# Minibinder design against a Streptomyces aminoglycoside adenylyltransferase domain-containing protein

Target sequence: MIAASDTAKLLGAIRESVREHSDGEGHLADNRVLNGCRSVAFCCTQQWVAKRRAGRDVAAVSVEFRPLIEAAMQSFERPRSAAEPLPADAVREFLGWVGDRVEKAIGAAGA

Starting binder: MTLEEIYEEVKKIAAELYGKTVSAFDADNPNFSWLDVLRLMFAADEFFFENPQYKSQQDEFNAFLFELKAR

Predicted starting complex, target first:
């Protein structure tokens, strides 16, 4: 369990990290999606969990983003030579949603 | 590879990605922040993409980074 004072600092760091990595392009787009899932899971549980666990948990509760998250998990598990790019616009949309969730969590903790 | 060896390589990747010196990501640097931990994790994604033979160590490496900051 992360201490309460570290939680606020980590939420701020997560906000900045999501802003820095919201581009949907590139060979690590699947990692970007799964790290977004880790950020959402942290907002809910205050635990930074493994990518696969975070992906499963967020996909279970988000019908809209479930197909994207499932594709990211499949891509993450494949050899590099078999990886296919995720749709960049969908990745950017998801990461925007993650950013909105993080902003709400910061507001609730600080307000 | 040992977690320490991975950390040394990941610091080099992070320095390039974020336009900083390698020493900016040393745990004993007074400016080392939670954002730098997350930056190291993103840099590690590149390391394990390029070195898939070590991918099974990624979760352990992430925990190692959190322990460095939490000290």
């Amino acid at each position: 369990m992360i201490a309460a004072s570290d939680t606020a600092k980590l939420l701020g760091a997560i906000r900045e990290s999501v802003r820095e990595h919201s581009d949907g392009e590139g060979h690590l787009a699947d990692n970007r999606v799964l790290n977004g899932c880790r950020s959402v899971a942290f907002c809910c549980t205050q635990q930074w969990v493994a990518k696969r666990r975070a992906g499963r948990d967020v996909a279970a509760v988000s019908v809209e983003f479930r197909p994207l998250i499932e594709a990211a998990m499949q891509s993450f598990e494949r050899p590099r030579s078999a990886a296919e790019p995720l749709p960049a616009d969908a990745v950017r949309e998801f990461l925007g949603w993650v950013g909105d969730r993080v902003e709400k969590a910061i507001g609730a903790a600080g307000a | 590879m040992t977690l320490e060896e991975i950390y040394e390589e990941v610091k080099k990747i992070a320095a390039e990605l974020y336009g900083k010196t390698v020493s900016a990501f040393d745990a004993d640097n007074p400016n080392f922040s939670w954002l730098d931990v997350l930056r190291l994790m993103f840099a590690a994604d590149e390391f394990f993409f390029e070195n898939p033979q070590y991918k099974s160590q990624q979760d352990e490496f992430n925990a190692f980074l959190f322990e460095l900051k939490a000290r």

All structures and binding outcomes here were computed, and none were measured.

## Helix 3 beside the target's Trp48

Isoleucine in place of the binder's Phe66 was predicted to weaken binding greatly. The phenylalanine had packed against the target's Ile2, Leu10 and Trp48, and the variant could not be placed reliably on the target. A smaller, branched side chain may have been unable to span this hydrophobic patch. The starting design remained the parent.

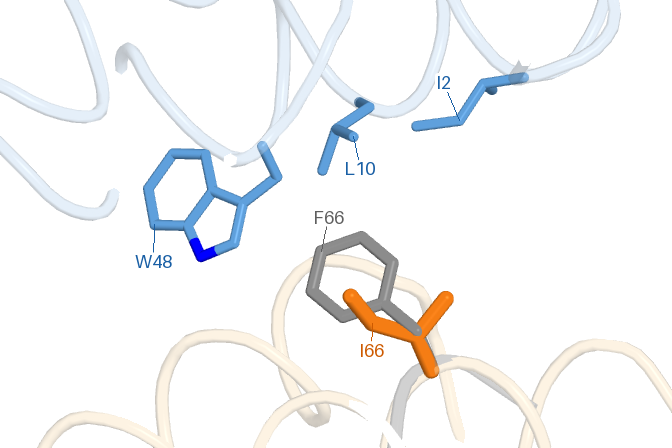
Isoleucine (orange) in place of Phe66 (gray), overlaid on the parent's pose, with the target's Ile2, Leu10 and Trp48 (blue). The close-ups each come from a single predicted structure, whose polar contacts are dashed; some don't hold up in repeat predictions, and the text doesn't count them.

## The end of helix 2 and the target's Arg80

The predicted effect of tyrosine in place of the binder's Glu46 was strongly negative. A hydrogen bond to the target's His27 gave way to packing on its Leu28 and Arg80. The binder shifted, and its Trp34, Leu38 and Asp45 each lost a contact, though others formed. The ring was perhaps too bulky for the original pose, and it was not kept.

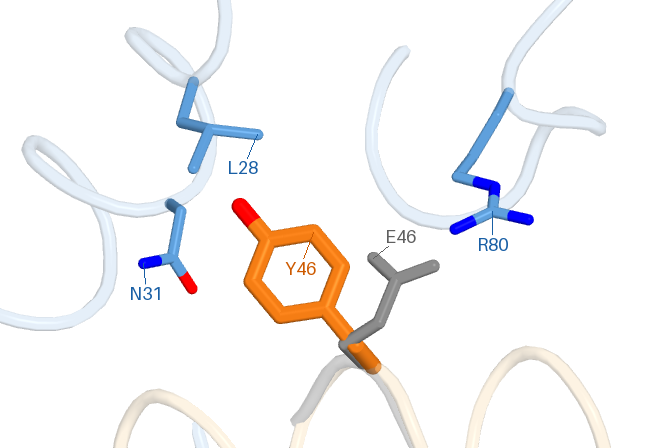
Tyrosine in place of Glu46, with the parent overlaid on the new pose, near the target's Leu28, Asn31 and Arg80.

The variant with alanine in place of the binder's Phe49, set against the parent, was modelled as a far weaker binder. The ring had rested on the target's His27, Leu28 and Arg80, whereas the methyl group reached only Arg80. This parent seemed to depend on that packing, and the phenylalanine stayed.

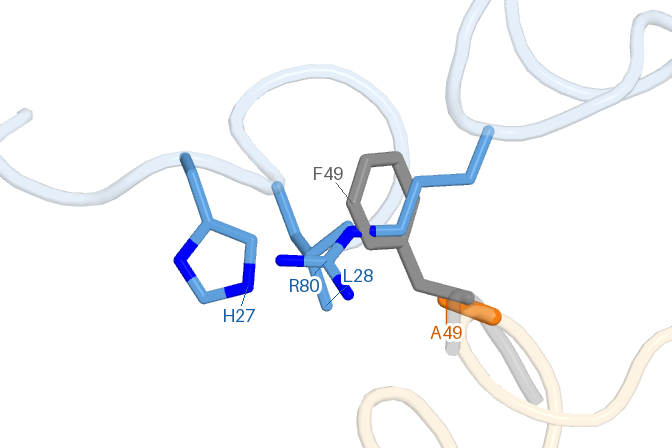
Alanine in place of Phe49, with the target's His27, Leu28 and Arg80.

With tyrosine in place of the binder's Phe49, the expected result was essentially no change in binding. The ring packed on the same three target residues, and an added backbone hydrogen bond with the target's Arg80 brought no evident benefit. The parent was retained.

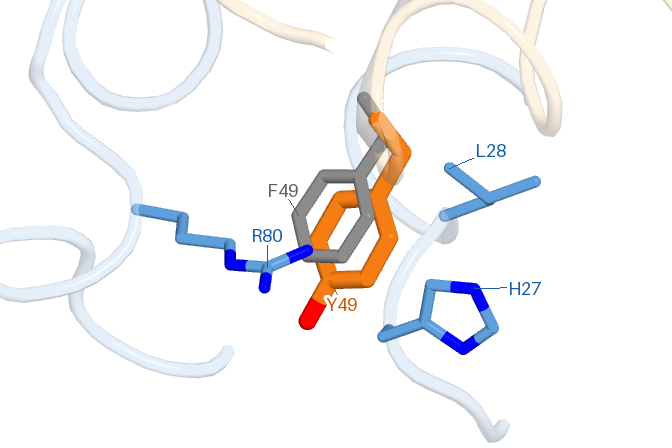
Tyrosine in place of Phe49, with the target's His27, Leu28 and Arg80.

## The middle of helix 2

Where the binder took glutamate in place of Met41 and tyrosine in place of Phe42, its predicted affinity climbed. Methionine had only packed on the target's Trp48. Glutamate hydrogen-bonded to that residue and formed a salt bridge with the target's Arg38, which lost its hydrogen bond to the binder's Asn62. Tyrosine kept the old ring's packing on the target's His21, Arg32 and Asn35. The new charge pair was a plausible source of the gain, although this variant could not separate the two substitutions. It became the parent.

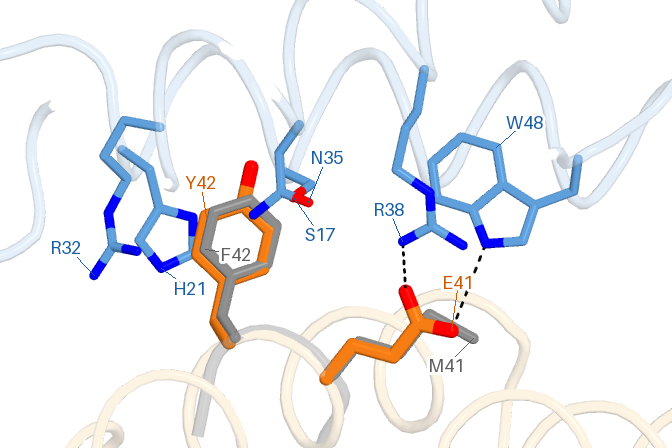
Glutamate in place of Met41 and tyrosine in place of Phe42, with the target's Ser17, His21, Arg32, Asn35, Arg38 and Trp48.

## The margins of helices 3 and 1

Proline in place of the binder's Ser56 was predicted to leave binding about the same. Neither residue made a lasting contact with the target. Proline often disrupts helices, but this spot in helix 3 apparently tolerated it. It was not carried forward.

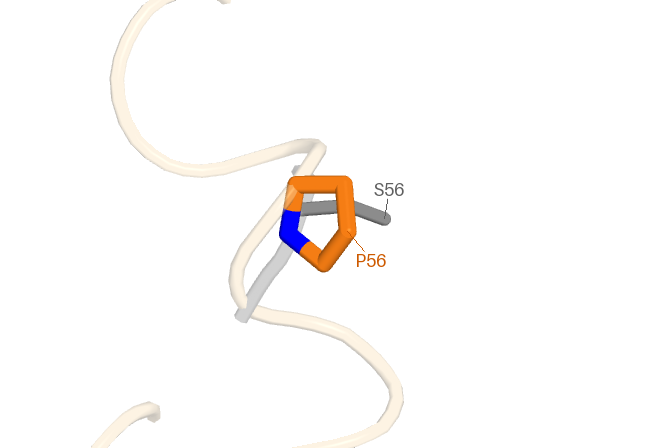
Proline in place of Ser56, with no target residue near enough to be drawn.

The computed effect of lysine in place of the binder's Leu17 was positive. The leucine, in helix 1, had made no consistent target contact, and the lysine lay near the target's Arg32, where like charges would ordinarily repel. The contacts did not explain the gain. This variant became the parent.

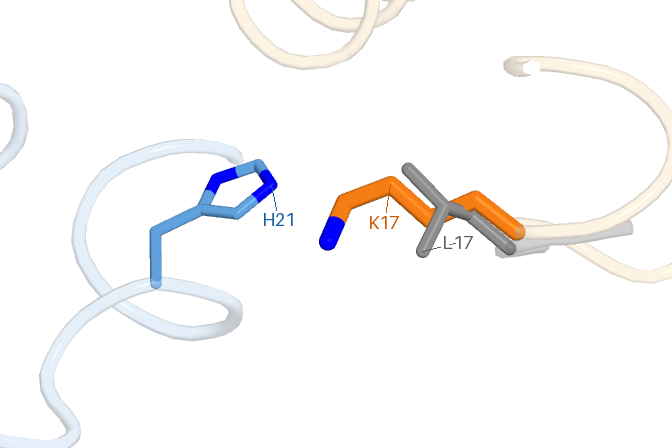
Lysine in place of Leu17, with the target's His21.

## Around the target's Phe76 and Arg80

The variant with alanine in place of the binder's Glu50 and histidine in place of its Lys55 was predicted to bind more weakly than the parent. Alanine gave up a salt bridge with the target's Arg80. Histidine still packed on the target's Phe76 but lacked the lysine's hydrogen bond to that residue's backbone. Either loss could have been responsible, and neither substitution was kept.

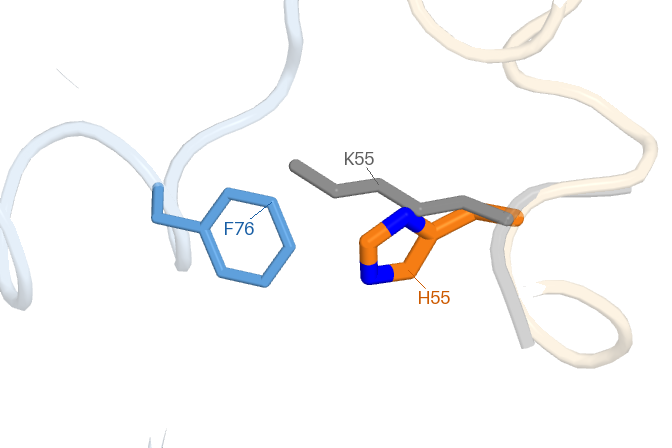
Histidine in place of Lys55, with the target's Phe76.

When alanine in place of the binder's Phe49 was tried on this parent, the modelled result was little change in binding. Alanine only grazed the target's Leu28 and Arg80, and the binder's Glu46 lost its hydrogen bond to the target's His27. The same substitution had been very costly earlier, so Lys17, Glu41 and Tyr42 may have made the binder less reliant on this ring. The parent was retained.

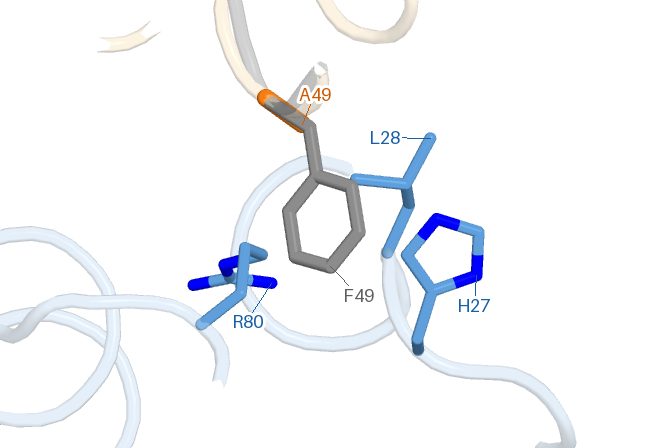
Alanine in place of Phe49 in the newer parent, with the target's His27, Leu28 and Arg80.

## Helix 2 along the target's helices

Where the binder had aspartate in place of Trp34, its predicted affinity slipped. The indole had covered the target's Ile2, Asp6, Lys9 and Leu10. Aspartate barely reached the target's Lys9, Leu10 and Ala13, and the binder's Leu38 also came off Leu10. A short, charged side chain was probably a poor substitute for that broad nonpolar surface, and tryptophan stayed.

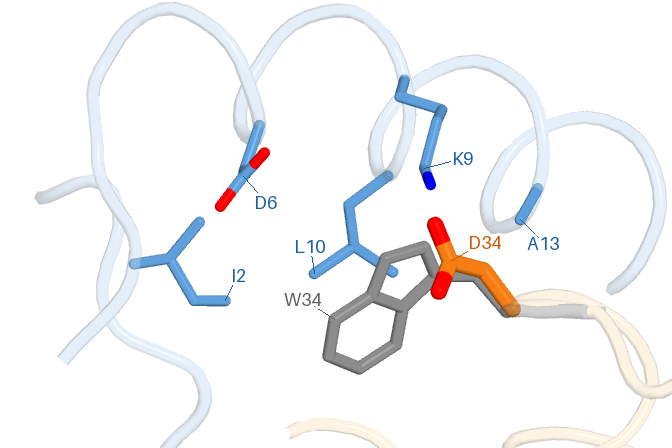
Aspartate in place of Trp34, with the target's Ile2, Asp6, Lys9, Leu10 and Ala13.

Phenylalanine in place of the binder's Glu41, together with valine in place of its Glu50, was expected to weaken binding sharply. The ring packed on the target's Leu10 and Trp48, but the hydrogen bond to Trp48 was gone, as were the salt bridges to the target's Arg38 and Arg80. The pose shifted, and the binder's Tyr18 left the target's His21. The binder's Asp45 paired with the target's Arg38 instead, apparently without making up the loss. Neither substitution could be blamed alone, and both were dropped.

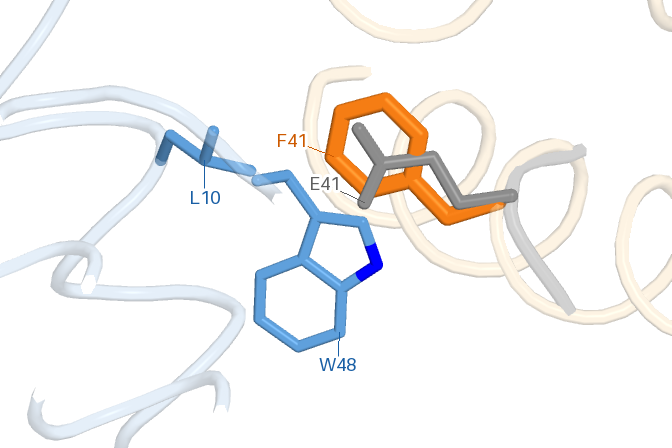
Phenylalanine in place of Glu41, with the parent overlaid on the new pose, near the target's Leu10 and Trp48.

The predicted effect of lysine in place of both the binder's Arg39 and its Tyr42 was strongly negative. Lys39 lost the arginine's salt bridge with the target's Glu20. Lys42 took over that partner and hydrogen-bonded to the target's Ser17 and His21, but gave up the tyrosine's packing on its Asn35. The binder's Tyr18 also moved from the target's His21 to Glu20. The new polar contacts seemed not to replace the old arrangement, and the pair was discarded.

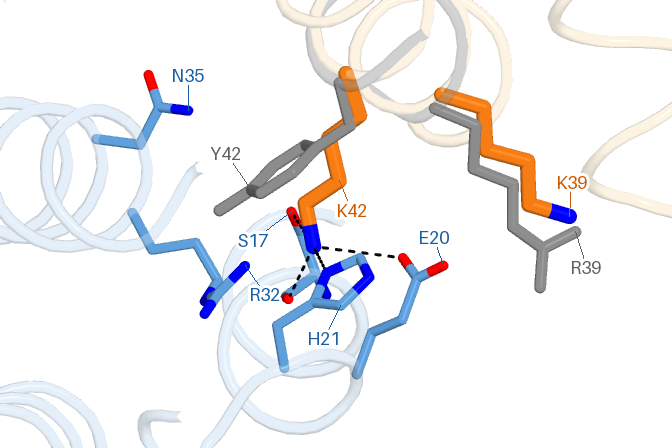
Lysines in place of Arg39 and Tyr42, with the target's Ser17, Glu20, His21, Arg32 and Asn35.

The variant with glutamine in place of the binder's Glu41, set against the parent, was computed to be a weaker binder. Glutamine is nearly the same shape and kept both the hydrogen bond and the packing with the target's Trp48, but it could not form the salt bridge with the target's Arg38. This suggested that the negative charge itself mattered, and glutamate stayed.

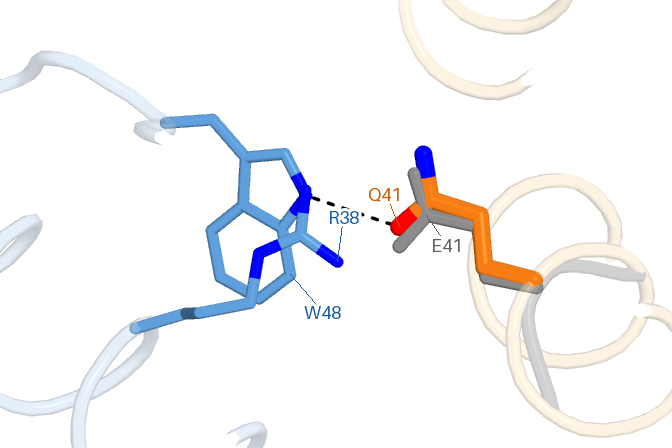
Glutamine in place of Glu41, with the target's Arg38 and Trp48.

## The target's His27 and Leu28 loop

With isoleucine in place of the binder's Phe49, the expected result was a loss of binding. Isoleucine packed on the target's Leu28 and Arg80 but missed its His27, and the binder's Glu50 lost its salt bridge to Arg80. Lost packing alone was an unlikely explanation, since alanine had been tolerated in this parent. The branched side chain may have fitted awkwardly, and it was not kept.

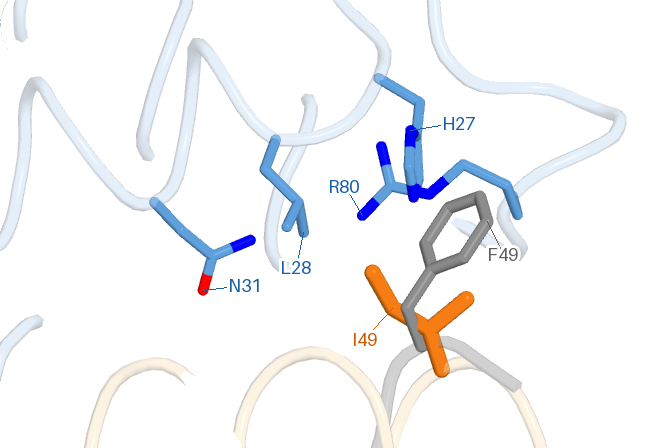
Isoleucine in place of Phe49, with the target's His27, Leu28, Asn31 and Arg80.

Where the binder had aspartate in place of Phe49, its predicted affinity rose. Aspartate still packed on the target's Leu28, while adding a hydrogen bond to its His27 and a salt bridge with its Arg80. The binder's Glu46 and Glu50 lost their respective bonds to those two residues, so one carboxylate appeared to do the work of both. This variant became the parent.

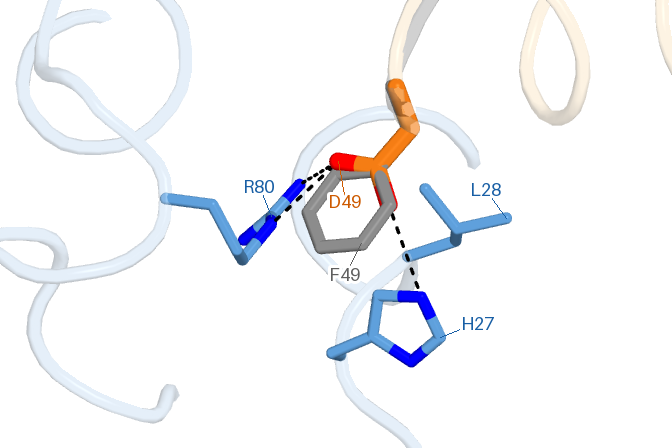
Aspartate in place of Phe49, with the target's His27, Leu28 and Arg80.

Lysine in place of the binder's Glu46 was predicted to leave binding roughly unchanged. The glutamate now only packed on the target's Leu28, which the lysine just brushed. With the binder's Asp49 holding the target's His27, the charge here probably mattered little. The parent was retained.

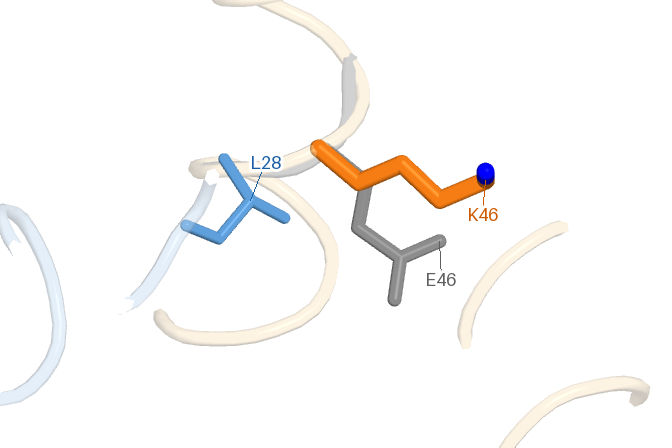
Lysine in place of Glu46, with the target's Leu28.

## What the target wants from a binder

The best design carried Lys17, Glu41, Tyr42 and Asp49, and was predicted to bind far better than the starting design, with a confidently modelled interface.

Final binder: MTLEEIYEEVKKIAAEKYGKTVSAFDADNPNFSWLDVLRLEYAADEFFDENPQYKSQQDEFNAFLFELKAR

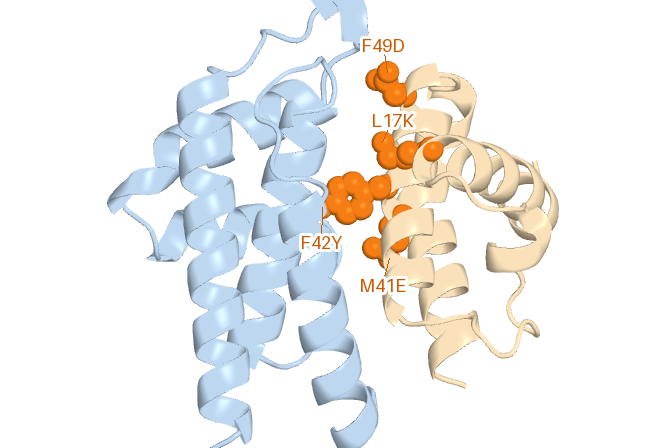
The final complex, with the target in pale blue, the binder in pale orange and the substituted side chains as orange spheres.

The predictions favored large aromatic side chains at binder positions 34 and 66, over the target's hydrophobic patch of Ile2, Leu10 and Trp48. They favored carboxylates at binder position 41, facing the target's Arg38 and Trp48, and at 49, between its His27 and Arg80. Lysine at binder position 17 helped for no visible reason.

The binder's Arg39, Tyr42 and Lys55, facing the target's Glu20, His21 and Phe76 respectively, looked worth keeping, though they were changed only in paired substitutions. The binder's Tyr18, Leu35, Leu38, Asp45 and Asp59 also made contacts but were never varied.

The predictions argued against smaller side chains at binder positions 34 and 66, removing the charge from Glu41, a bulky ring at 46, isoleucine at 49, and lysines at 39 and 42 together.